Designing a minibinder for the small subunit of nitrite reductase

The target is the small subunit of assimilatory nitrite reductase [NAD(P)H].

Target sequence: MIQTKEKIKVMRAEDLPIQIGKEVQMKGMSIVLFRLSNGDIRAVENRCPHKNGPLAEGIVSGEFVFCPLHDWKISLLTGEVQKPDDGCIQTYEVEVIDDDIYIYM

The starting design is a helical minibinder of 92 residues: GGLSREELKEVRMEILKLVISLFRKGDVKKKQEVMEAFEASEKLLEEAKNLEKAKEAVEHAAREIKRRKTPEEKLQAIRDYVRELREIVANQ

Modelled complex:
């Protein structure tokens, strides 16, 4: 079976301040968007694989978010939890068109 | 770098507690200032070679952030921590 991703408008880019996570609900999933210090916009599952910590409440440093519950460090580029922990989270492709942020899911 | 996740746990958790508090208050500007300082500290910790001094700075910062009462005082403690780490890196 071939799955086709939908392009979904989530918010305006001007409404996403640098390093502040914004949670959105899409297709029954909690997703968080971050604008990184370098300006990149990333979209990931808003749940740490450890104990479901809300990543929107976490701290962002470079490409990483630190989960607020137990400081697991997770790449916002790959979704991979960094050593010494393990696990992964879903990432979503992001596109900005005319200051509107879209994700593909 | 050279310090373990366990050695860094307390200072990171104190900074995360501040970030959570600022998020819940909607203080976007101060949350961003804390995150900027945190990012700087993490980069400096990767560069630090004098792990004994780095560990002392981490432990001192954790105590100071926890002890201070206001977000402004906690942010200053974090900035002092960054400054101390910069001195450690600069002297190597």
């Amino acid at each position: 079976m071939i799955q086709t991703k939908e392009k979904i408008k989530v918010m305006r880019a001007e409404d996403l301040p640098i390093q502040i996570g914004k949670e959105v609900q899409m297709k029954g999933m909690s997703i968080v968007l971050f604008r990184l210090s370098n300006g990149d916009i990333r979209a990931v599952e808003n749940r740490c694989p450890h104990k479901n910590g809300p990543l929107a409440e976490g701290i962002v440093s470079g490409e990483f978010v630190f989960c607020p519950l137990h400081d697991w460090k997770i790449s916002l580029l790959t979704g991979e939890v960094q050593k010494p922990d393990d696990g992964c989270i879903q990432t979503y492709e992001v596109e900005v068109i005319d200051d509107d942020i879209y994700i593909y899911m | 770098g050279g310090l373990s996740r366990e050695e860094l746990k307390e200072v990171r958790m104190e900074i995360l507690k501040l970030v959570i508090s600022l998020f819940r208050k909607g203080d976007v500007k101060k949350k961003q200032e804390v995150m900027e300082a945190f990012e700087a500290s993490e980069k400096l910790l990767e560069e630090a070679k004098n792990l004994e001094k780095a560990k002392e700075a981490v432990e001192h910062a954790a105590r100071e952030i926890k002890r201070r009462k206001t977000p402004e005082e906690k942010l200053q403690a974090i900035r002092d921590y960054v400054r101390e780490l910069r001195e450690i890196v600069a002297n190597q």

The site on the target centers on a hydrophobic patch of Ile59, Phe66 and Pro68. Around it lie the acidic Glu57, Asp71 and Asp85, and loops bearing Gln19, Ile20 and Ser37. The binder meets this surface with its first two helices. None of these binders has been made or tested, so all structures and outcomes are computed predictions. Each step mutates the best design so far.

1. E39N shortens a helix 2 glutamate that hydrogen-bonds to target Gln19, Ser37 and the Gly62 backbone. If it is engineered in, the target is predicted to find the binder a looser partner. No reliable pose emerges, perhaps because asparagine cannot reach those partners. The starting design stays.

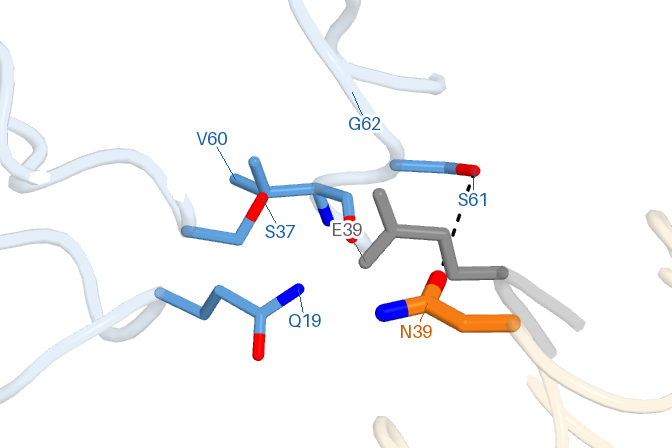
E39N, old side chain in gray and new in orange, with target Gln19, Ser37 and Gly62 in blue. The close-ups each come from a single predicted structure, whose polar contacts are dashed; some don't hold up in repeat predictions, and the text doesn't count them.

2. The binder receives L16W + F23N + K31Q + F38I. Its Leu16 and Phe38 cover the hydrophobic patch, while its Phe23 and Lys31 touch target Glu57 and Ile20, respectively. The predicted outcome is a decline in binding, and the set is dropped. The binding geometry is uncertain, and no single mutation can be blamed.

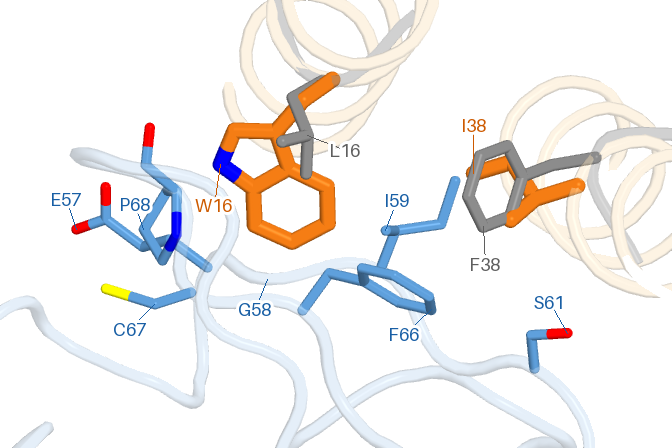
L16W + F38I laid onto the earlier design's pose, near target Ile59, Phe66 and Pro68.

3. L16V trims the helix 1 leucine lying against target Ile59, Pro68 and Asp71. Once it is in the sequence, computed affinity is lower, so leucine stays. The variant cannot be placed confidently; valine, shorter and less suited to helices, may fit the patch poorly.

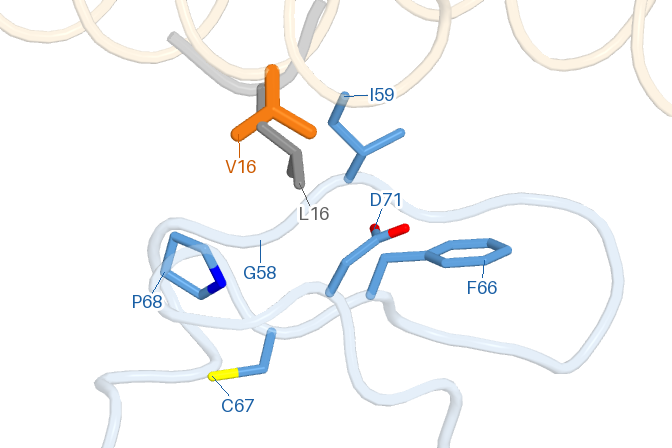
L16V beside target Ile59, Pro68 and Asp71.

4. M13L + I15Q + L16T + F23Y alters helix 1 residues that, in order, touch target Asp71, graze Ile59, cover the patch and meet Glu57. As a result, predicted affinity is lost, and the set is discarded. No dependable pose shows why, though threonine shares valine's short, branched shape.

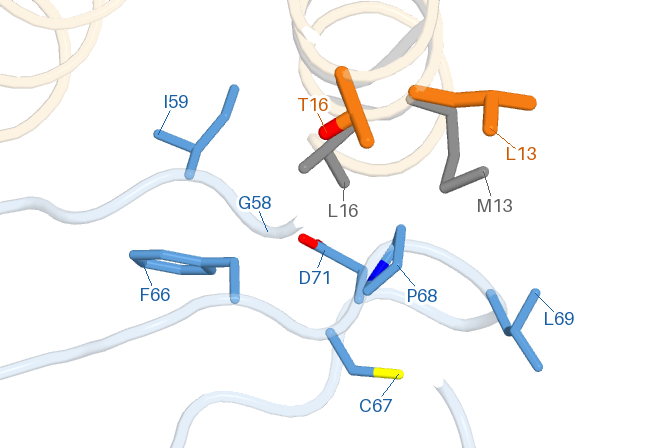
M13L + L16T near target Ile59, Pro68 and Asp71.

5. E42N replaces a helix 2 glutamate that only brushes target Ser61 and Phe66. Provided it is present, the binder's hold is expected to loosen, so glutamate stays. The pose is uncertain, and such faint contacts do not explain the loss.

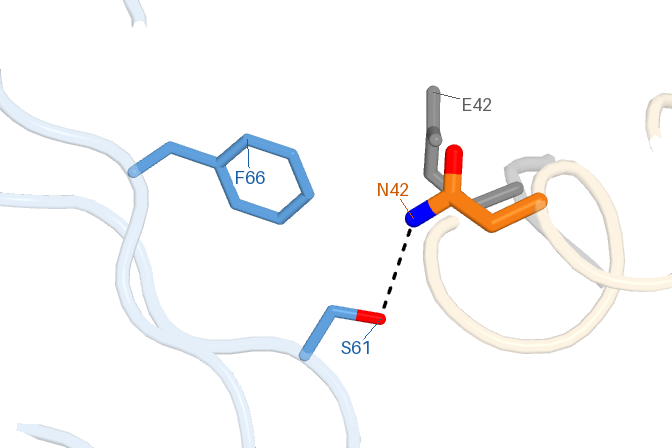
E42N beside target Ser61 and Phe66.

6. E36Q neutralizes a helix 2 residue that grazes target Gln19. With it built in, the target is predicted to find the binder a far tighter partner, and this becomes the best design so far. Glutamine makes the same faint contact, which leaves the gain unexplained, although shedding negative charge near an acidic site may help.

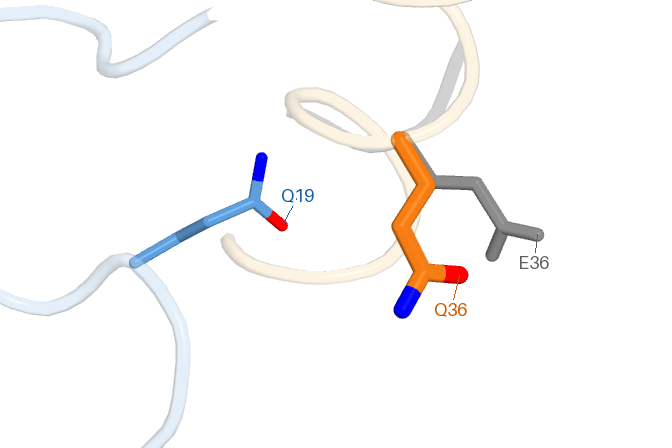
E36Q beside target Gln19.

7. The next change is F23K + V28L + Q36R + F38D. The old residues, in order, meet target Glu57, Ile20, Gln19 (faintly) and the patch. The computed outcome is a steep decline in binding, and none is kept. There is no trustworthy pose, but aspartate against target Ile59 and Phe66 is a plausible liability, since burying charge is costly.

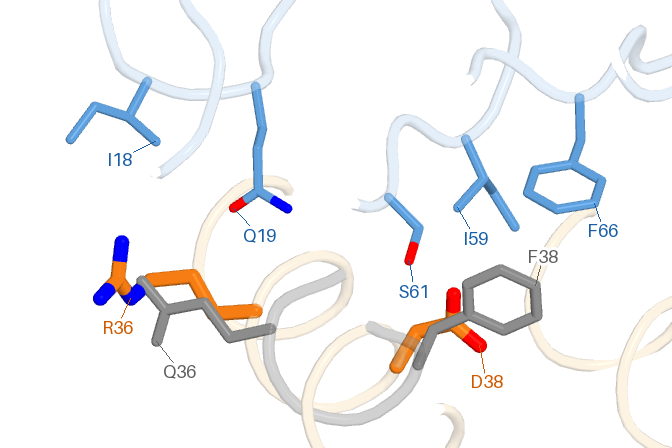
Q36R + F38D near target Gln19, Ile59 and Phe66.

8. L16K + K31Q + E39Y + E42V replaces the leucine on the patch, the lysine against target Ile20 and both glutamates near target Ser61. Once these are in, predicted affinity is far lower, and they are dropped. No clear pose results. Tyrosine probably cannot reproduce the hydrogen bonds of binder Glu39, though any of the four may contribute.

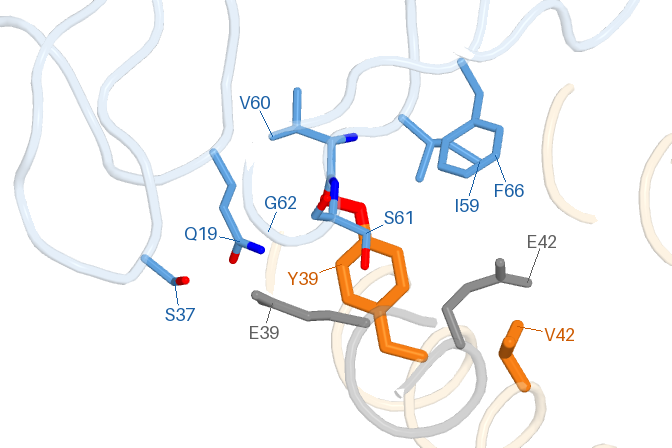
E39Y + E42V near target Gln19, Ser37, Ser61 and Phe66.

9. I20R replaces a helix 1 isoleucine resting on target Pro68. As a result, a great deal of predicted affinity is gained, giving a new best design so far. The arginine forms a salt bridge with target Glu57. Binder Met13 and Leu16 pick up target His70 and Phe66, respectively, while binder Ile15 and Val28 lose contacts. A polar side chain probably suits this charged rim better than isoleucine does.

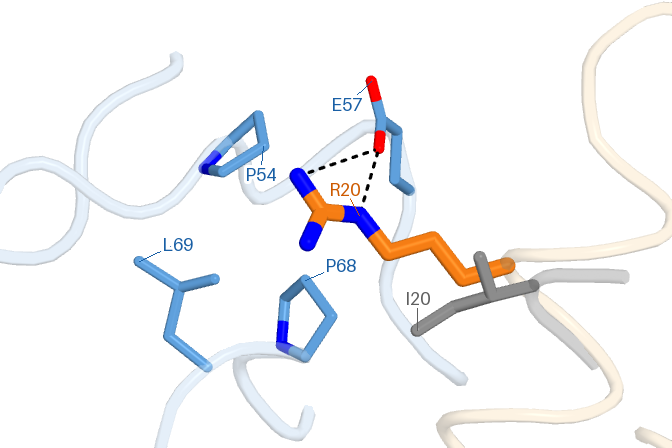
I20R beside target Glu57 and Pro68.

10. L16N + F23R + V28E + K31I changes the leucine on the patch, the phenylalanine against target Glu57 and two helix 2 residues. Of these, Val28 has no steady partner and Lys31 touches target Ile20. Provided all four are present, the hold is expected to tighten, and the set is carried forward. Binder Asn16 and Arg23 hydrogen-bond to the backbones of target Phe66 and Ala56, respectively. Binder Glu28 pairs with target Lys22 and, like binder Ile31, lies against target Ile20. The salt bridge to target Asp71 passes from binder Arg5 to Arg12. The added polar pairings may explain the gain, but credit belongs to the group.

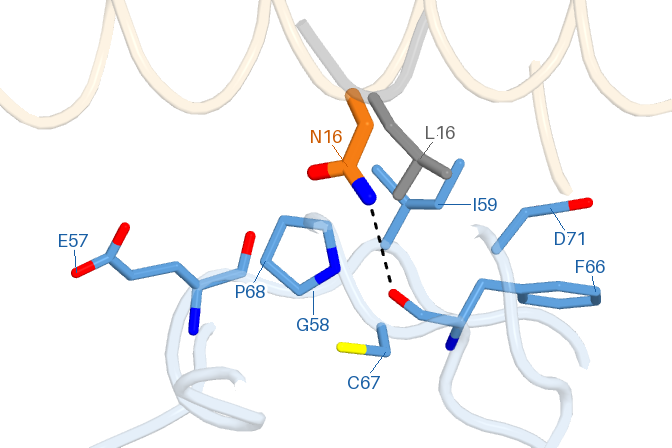
L16N among target Ile59, Phe66 and Pro68.

11. R20N removes the arginine that touches target Pro68 and pairs with Glu57. If it is introduced, the target is predicted to find an essentially unchanged partner, and arginine stays. Asparagine only skims both residues, while binder Asn16 moves its hydrogen bond to the backbone of target Glu57. The salt bridge seems dispensable here, suggesting that replacing isoleucine with something polar matters more.

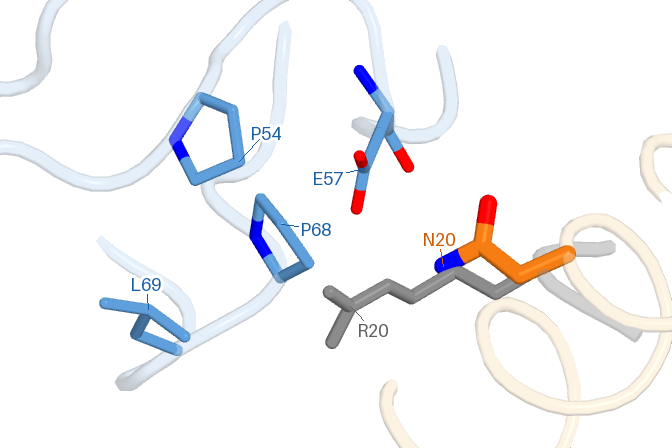
R20N beside target Glu57 and Pro68.

12. The binder takes R12Q + N16R + Q36R + E39A. Its Arg12 pairs with target Asp71, its Asn16 bonds to the target backbone, its Gln36 grazes target Gln19, and its Glu39 anchors the hydrogen-bond network. The modelled outcome is a large decline in binding, and the set is discarded. No pose is convincing; alanine's inability to maintain that network is one likely cause.

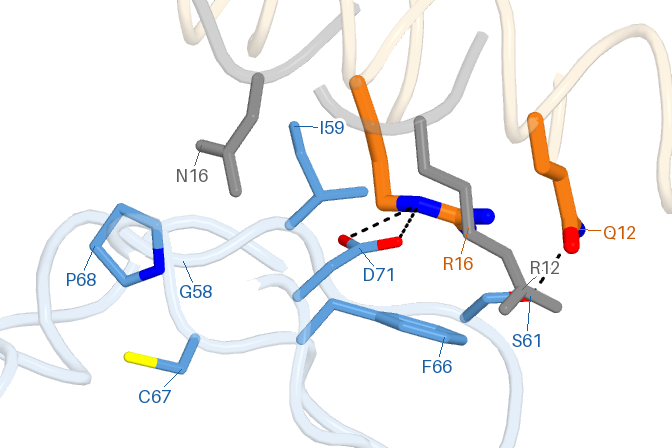
R12Q + N16R near target Phe66, Pro68 and Asp71.

13. Q32I replaces a helix 2 glutamine that hydrogen-bonds to the backbone of target Ile18 and touches target Ile20. Once it is in, computed affinity is about the same, and glutamine is retained. Isoleucine rests against both residues, possibly trading the bond for hydrophobic contact.

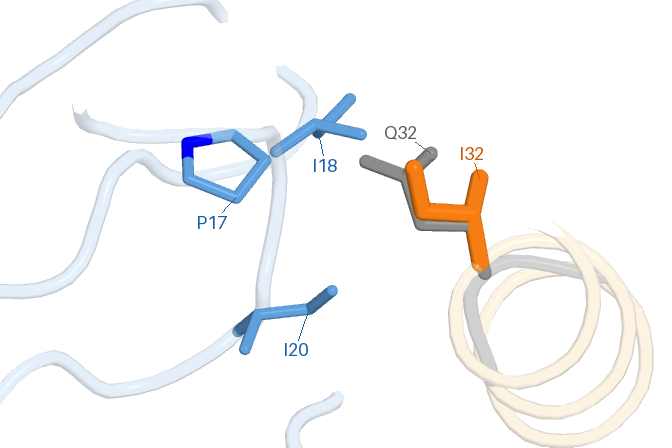
Q32I beside target Pro17, Ile18 and Ile20.

14. Q32A cuts the same glutamine, beside target Ile18 and Ile20, down to a methyl group. As a result, predicted affinity is neither appreciably gained nor lost, and glutamine again stays. Alanine makes no lasting contact, so neither the bond nor the packing appears to matter much.

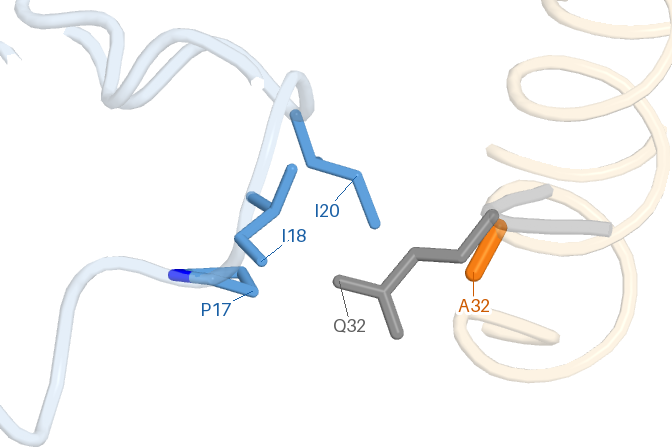
Q32A beside target Pro17, Ile18 and Ile20.

15. E39G removes the side chain bonded to target Gln19, Ser37 and Gly62. With it present, the hold is expected to loosen greatly, so glutamate remains. Glycine merely brushes target Ser61, and binder Met13 loses target Pro68. As with asparagine here, missing hydrogen bonds are the likely cause, and glycine may also weaken the helix.

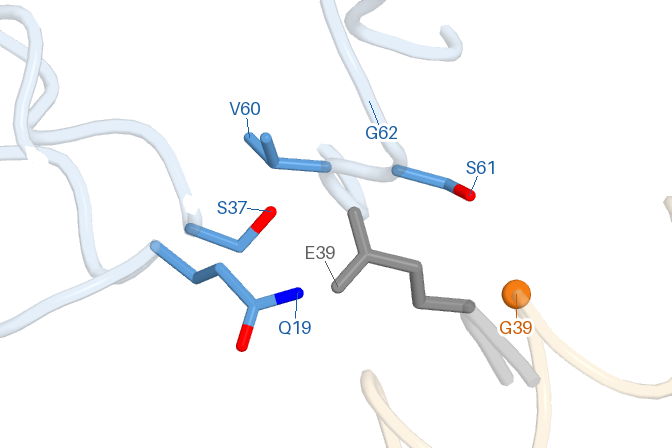
E39G near target Gln19, Ser37, Ser61 and Gly62.

16. R5K + R12L + N16R + K53L replaces the arginines paired with target Asp85 and Asp71, the asparagine bonded to target Phe66, and a helix 3 lysine with no steady target contact. If these are engineered in, the target is predicted to find a looser partner, and they are dropped. Binder Lys5 keeps the bridge to target Asp85, and binder Leu12 touches target Phe66 and Asp71. Binder Arg16 takes over the bridge to that aspartate but gives up the backbone bond and contact with target Ile59, which may contribute to the loss.

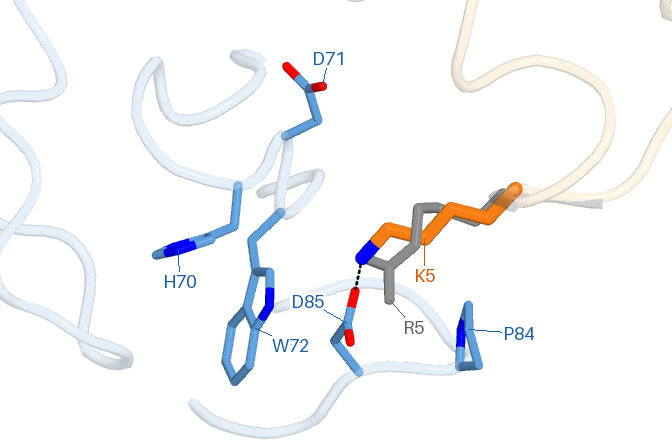
R5K near target Asp71, Pro84 and Asp85.

The best design overall comes from step 10. It carries L16N + I20R + F23R + V28E + K31I + E36Q and is predicted to bind far better than the starting design.

Final sequence: GGLSREELKEVRMEINKLVRSLRRKGDEKKIQEVMQAFEASEKLLEEAKNLEKAKEAVEHAAREIKRRKTPEEKLQAIRDYVRELREIVANQ

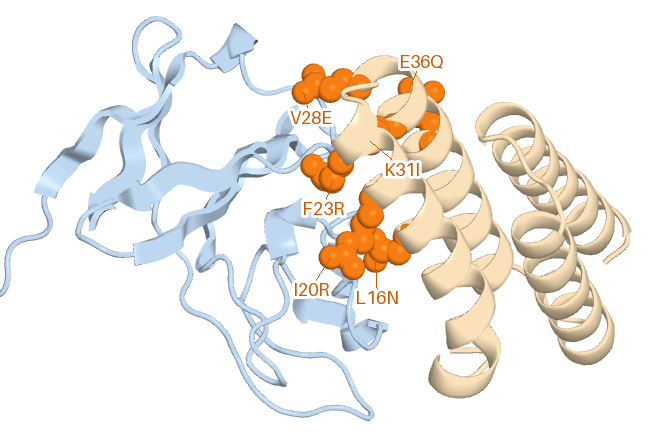
The final complex, target in pale blue and binder in pale orange, with side chains that differ from the start as orange spheres.

The predictions favor a hydrophobic center with a polar rim. Binder Val19, Met35 and Phe38 cover target Ile59, though none is varied alone. The clearest preference is for glutamate at binder position 39, reaching target Gln19, Ser37 and Gly62. Single mutations also favor glutamine over glutamate at binder position 36, glutamate over asparagine at 42 and a polar residue at 20, while 32 is tolerant.

As a group, binder Asn16, Arg23, Glu28 and Ile31 are favored, adding bonds to the target backbone and a partner for target Lys22. Binder Arg5 and Arg12 complement the target's aspartates. The predictions argue against shortening binder Glu39 or placing valine at 16 and, less certainly because the evidence comes from combined mutations, against bulky or positive residues at 16 and against replacing binder Phe38.